The target is a YbjN domain-containing protein from Sphingomonas, possibly a single domain of it: MPRWSWLGAALLLGCAGAASAKDSQPCAKDMICASAPTTVGGAMIMAGYQGLIDTDGEGDPMIVSSAAGYKFYVYFYDCEQHKECASLQFSMRLTPSAPRDLTFVNKWNSEKRFAQMALTKEGDLRLTHDVSTIGGINRANFTDMVEWWSTMMGMLDTFMTANPPAAANATVPTPPVAKPKT

The starting design is a minibinder of 91 residues: MSYAVFSDYDREELESFVREAFASLGDEYDDEVERLIEEFDDEELIEYLDALAFLDKERQREFGLRVLRLIEESPDFAEEILEIAREIRAQ

Co-folded model of the target and the binder:
């Protein structure tokens, strides 16, 4: 049985190595890497954004910031034991005063870049922008991405006003639950 | 919990970050910025830079301009600047 056991181990190693998204390489000088959270935070600070480094509910690094009056997060993804993270997600969640539908969401996504919108099952709008940092991102590129993200956040109020909600659904949070009488 | 963003940089890098932070306010402040750099040790530069992590763009600008005024007007500017940085981080 010894060769079969080795083949099983080799398969696991091969699959893990080939499919791994984590970034185990040192962050090169002057680059921005999710694997080095202080490079991300520093670049945000120097670009004029809050760069507070915290941890998310999973224990991974996370940055808390704001732009155009909106609080947003930079989540660190593709980590190994909360380190060696390989990618970032800019993320903001908004609860609109009145519900929006998928037509509203599709209109945003068809017209805007750098901030993809999704409608959550709770009726919130979630805007995201994902970026891989494998190999490092130069600082000018990272700063430009943050500025585009900020620009899209600045357009959100105007877009909401220009695309008012469907009024019929604003006052009915969910269909009444038909509870059986016992 | 420590939010040490700049603690792993060497002196030359810290000085570069400080000059960059003030360059966004204008290029007429080079003398004041060099006085700050000369007065602060590495730990004090880190303390200043790490306070920026708590500030959005408008507040970073306001803090920077306040610092420049202190350098020009106060004989105790180093202590006063660090006290403000600590207040920012305590919020």

The site combines a target helix bearing G41, G42, I45 and M46, a loop from G48 to G51, and a strand containing L52 and I53. The target's K29 and R139 offer charged partners. All structures and binding effects here are computed predictions, not experimental findings. Each round mutates the reference, the best design so far.

## Round 1: F17->L, A53->Y, Q60->I

The binder's F17 packs on target M46. Its A53 packs on target I45 and pairs backbones with G51, while Q60 contacts target G48 and hydrogen-bonds to the I45 backbone.

The variant is far inferior by the score and has no reliable pose. Tyrosine may crowd the space alanine fills, but the three mutations cannot be judged separately.

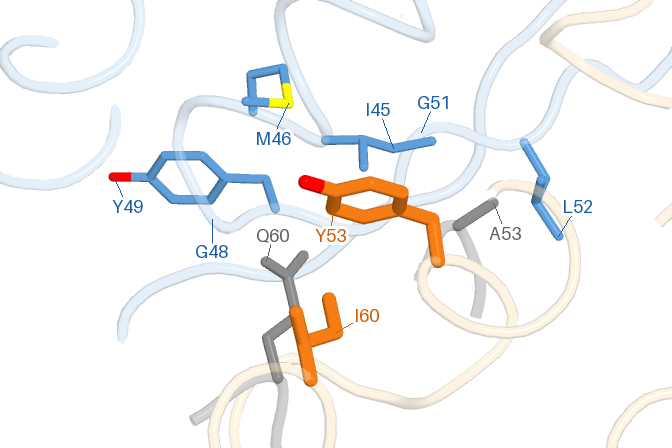
A53->Y and Q60->I near target I45, G48 and G51, with old side chains gray, new ones orange and target residues blue. Here and below, any dashes link polar atoms that lie close in one sampled model; the description keeps to bonds found in a majority of the models.

## Round 2: A53->L, F54->H, D56->E

Beside A53, the binder's F54 packs on target L52 and hydrogen-bonds through its backbone to Q50. Binder D56 grazes target G48 and Q50.

By the model, binding becomes much less likely, and the pose is uncertain. Enlarging A53 is again a suspect, though either accompanying mutation could be responsible.

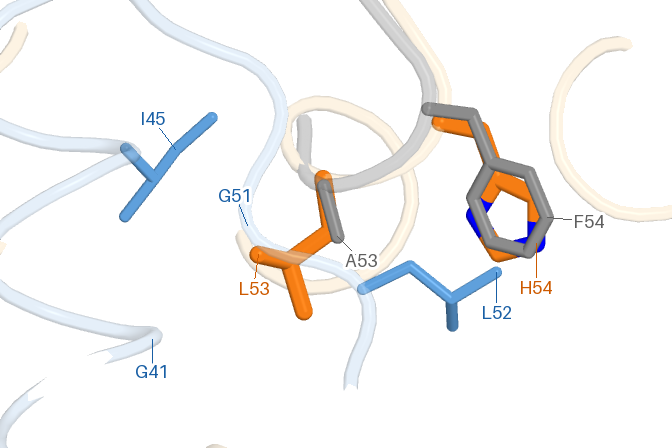
A53->L and F54->H with target G41, I45, G51 and L52.

## Round 3: L52->F

The binder's L52, in its third helix, packs against target I45.

Phenylalanine proves far inferior by the score, leaving no dependable placement. Both residues are hydrophobic, so the larger, rigid ring is probably a poor fit in shape.

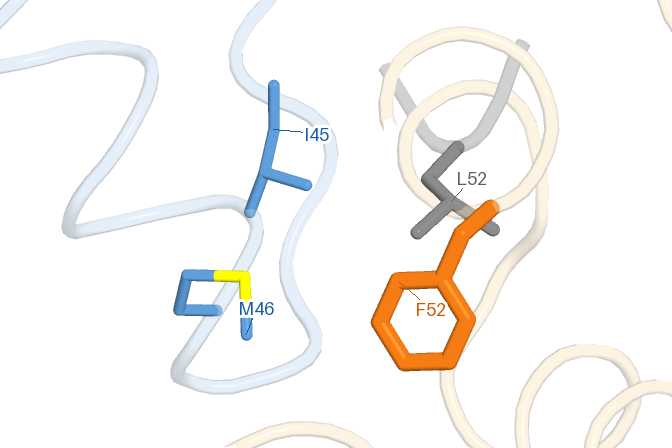
L52->F beside target I45 and M46.

## Round 4: D56->Y

Binder D56 lies in a loop, only brushing target G48 and Q50.

The model finds this variant much less likely to bind and cannot place it confidently. Such light contacts do not explain the loss; tyrosine may be too bulky, or aspartate may help shape the loop.

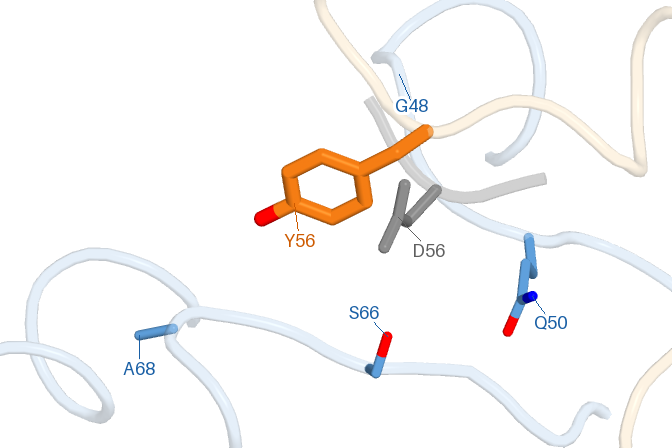
D56->Y with target G48, Q50, S66 and A68.

## Round 5: K57->R

K57, in the binder's fourth helix, packs on target G48 and shares a backbone hydrogen bond with it.

Arginine is superior by the score and enters the reference. It keeps both contacts, adds hydrogen bonds to target Y49 and the A47 backbone, and forms a salt bridge with E147. Its longer reach and branched guanidinium group likely engage partners that lysine misses.

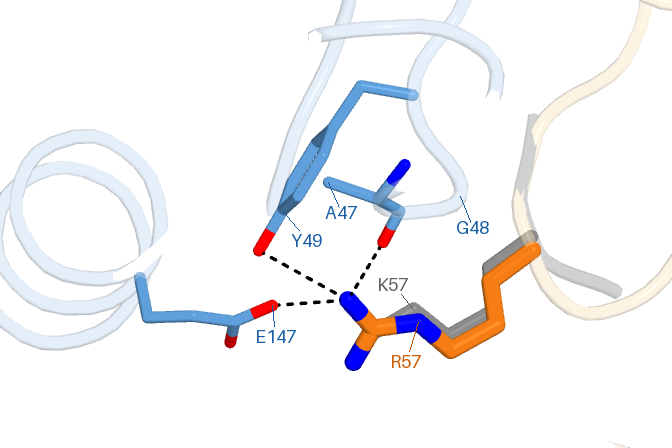
K57->R with target A47, G48, Y49 and E147.

## Round 6: V5->H

V5, in the binder's N-terminal loop, nestles against target G41, I45 and I53.

Binding is far less likely, by the model, and no convincing pose emerges. A larger, polar ring probably suits this nonpolar patch poorly.

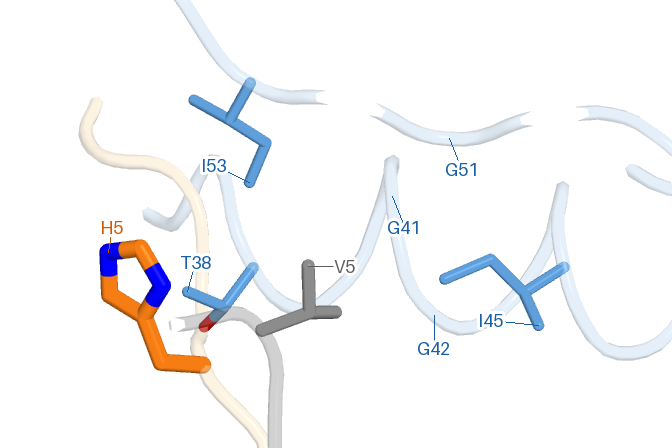
V5->H laid onto the earlier design's pose, near target G41, I45 and I53.

## Round 7: M1->L

The binder's M1 hydrogen-bonds through its backbone to target D54.

The score is essentially unchanged, and methionine stays. Leucine only skims target I53 and D54, without that bond, suggesting that this terminal contact contributes little.

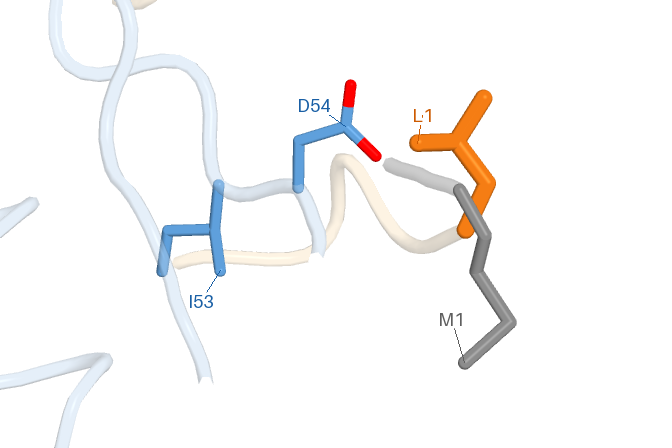
M1->L beside target I53 and D54.

## Round 8: V5->L

This mutation adds one carbon to the binder side chain resting on target G41, I45 and I53.

The result is far inferior by the score, with no trustworthy pose. Since leucine and histidine both lose, hydrophobicity alone seems insufficient: the space appears to need valine's compact, beta-branched shape.

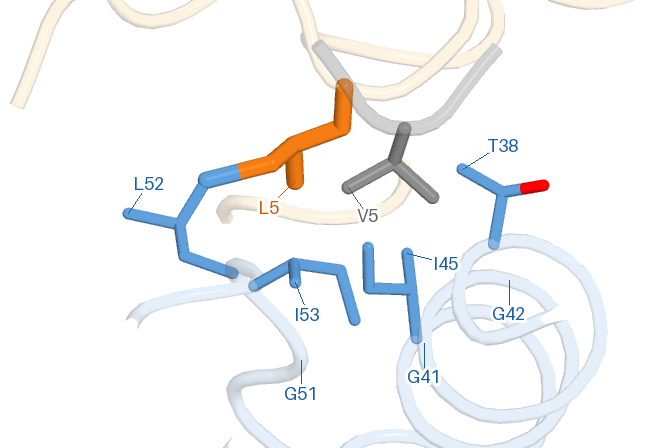
V5->L among target residues including G41, I45 and I53.

## Round 9: S2->V

The binder's S2 makes glancing contact with target I53.

By the model, the variant is about as likely to bind, so serine remains. Valine packs on I53 and gains a backbone hydrogen bond with it, but added contacts near the terminus apparently count for little.

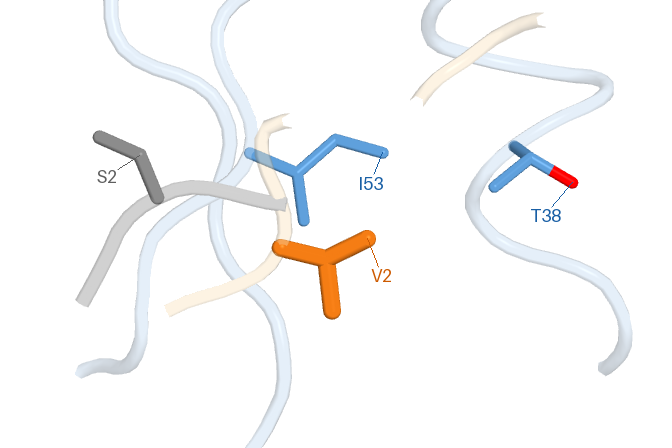
S2->V with target T38 and I53.

## Round 10: Q60->K

Binder Q60, in the fourth helix, rests on target G48 and hydrogen-bonds to the I45 backbone.

Lysine makes binding more likely, by the model, and joins R57 in the reference. It packs on target I45 and G48 and hydrogen-bonds to the Y49 backbone instead, while binder L52 loses its packing on I45. Lysine's methylene chain probably covers nonpolar surface while its amine reaches a loop carbonyl.

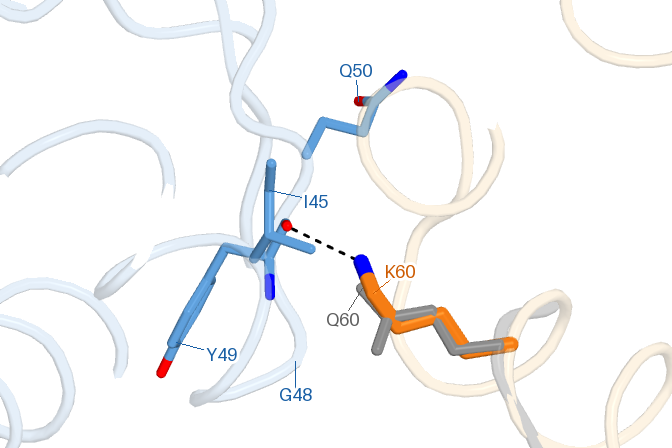
Q60->K with target I45, G48, Y49 and Q50.

## Round 11: Y9->F

Y9, in a binder loop, lightly touches target T38 and T39.

Removing its hydroxyl leaves the score about level, and the reference stands. F9 packs on T38, and binder D8 gains packing and a hydrogen bond there. These contacts seem too minor to matter alone.

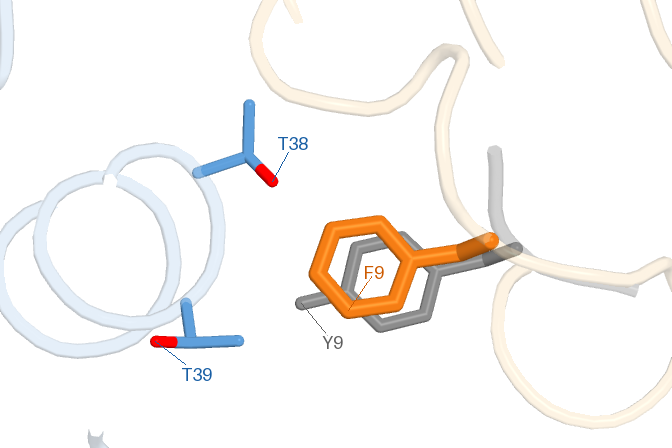
Y9->F beside target T38 and T39.

## Round 12: Y3->M, L49->V, L55->V

The binder's Y3 packs on target I53 and pairs backbones with it. Binder L49 grazes target I45, and L55 skims the target loop from G48 to Q50.

This combination is much less likely to bind, by the model, and its placement is unresolved. Losing the aromatic ring could matter, as could shortening leucines that may support the binder's fold; the effects are inseparable.

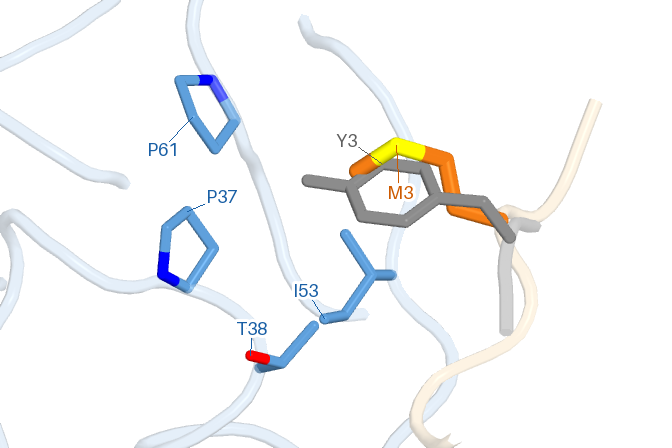
Y3->M with target P37, T38, I53 and P61.

## Round 13: L36->M

L36, in the binder's second helix, has no lasting contact with the target.

The two designs are comparable by the score, and leucine is retained. Methionine also stays clear of the target. Elsewhere, binder E13 loses its salt bridge with target K29, hinting that this pairing is dispensable.

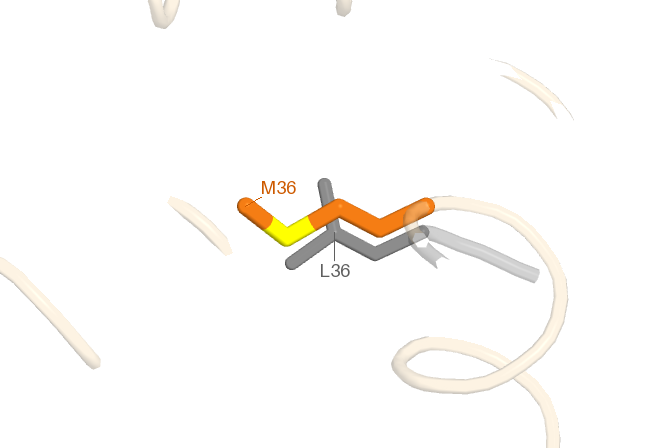
L36->M, with no target residue close enough to draw.

## Round 14: F54->Y

The binder's F54 lies against target L52, its backbone hydrogen-bonded to Q50.

Binding is about equally likely, by the model, and the reference is unchanged. Tyrosine preserves both contacts, and its hydroxyl appears tolerated without finding a partner.

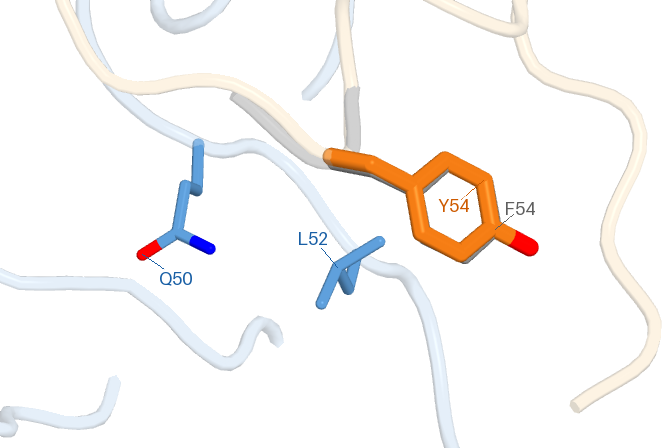
F54->Y beside target Q50 and L52.

## Round 15: Y9->F, E13->Q, F54->Y

Binder Y9 brushes target T38 and T39, and F54 contacts target Q50 and L52. E13, in the binder's first helix, forms a salt bridge with target K29 but sits near the like-charged D30.

Together the mutations are superior by the score, and all are kept. Q13 packs on K29 and hydrogen-bonds to D30, while binder D10 gains a salt bridge with K29. F9 and D8 engage T38 as in round 11, and Y54 preserves its contacts.

The aromatic mutations are each neutral alone, so relief of repulsion at D30 is a plausible explanation. However, E13->Q is never tested alone, and the benefit may require the combination.

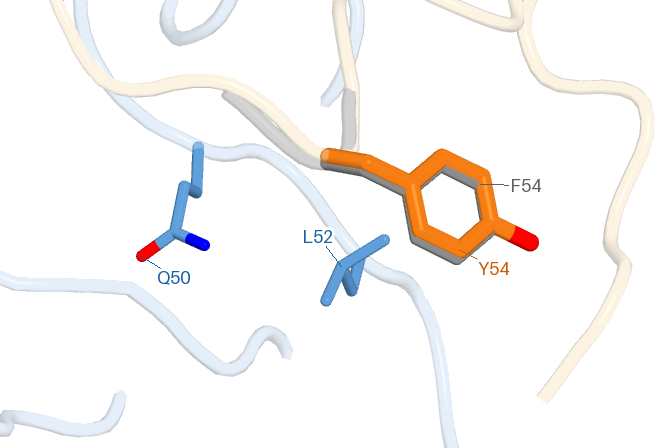
F54->Y with target Q50 and L52.

## What the target asks of a binder

The best design carries Y9->F, E13->Q, F54->Y, K57->R and Q60->K. It is far superior to the start by the score, with a confidently predicted interface: MSYAVFSDFDREQLESFVREAFASLGDEYDDEVERLIEEFDDEELIEYLDALAYLDRERKREFGLRVLRLIEESPDFAEEILEIAREIRAQ

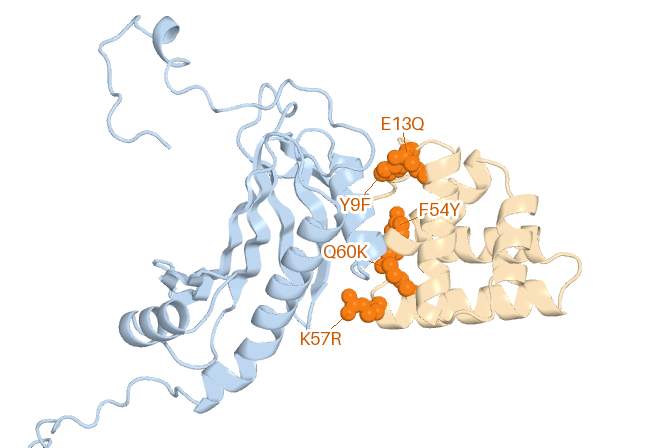
The whole final complex, target pale blue and binder pale orange, with side chains that differ from the start as orange spheres.

The predictions favor a closely fitted nonpolar center. Binder Y3, V5, F6, F17 and A53 cover the target surface around I45, M46 and I53. Position 5 prefers compact valine, position 52 leucine over phenylalanine, and position 54 accepts phenylalanine or tyrosine against target L52. Keeping A53 small seems prudent, although its replacements occur only alongside other mutations.

Around this center, the model favors long, basic side chains: arginine at 57 to reach target E147, and lysine at 60, both hydrogen-bonding to the target's backbone around G48. Binder D10 and E12 pair with target K29, and E20 with R139. Neutral glutamine at 13 appears to suit the mixed charges of K29 and D30.

The changes to avoid, on these predictions, are histidine or leucine at 5, phenylalanine at 52 and tyrosine at 56. The mutations tried at 1, 2 and 36 offer no apparent gain.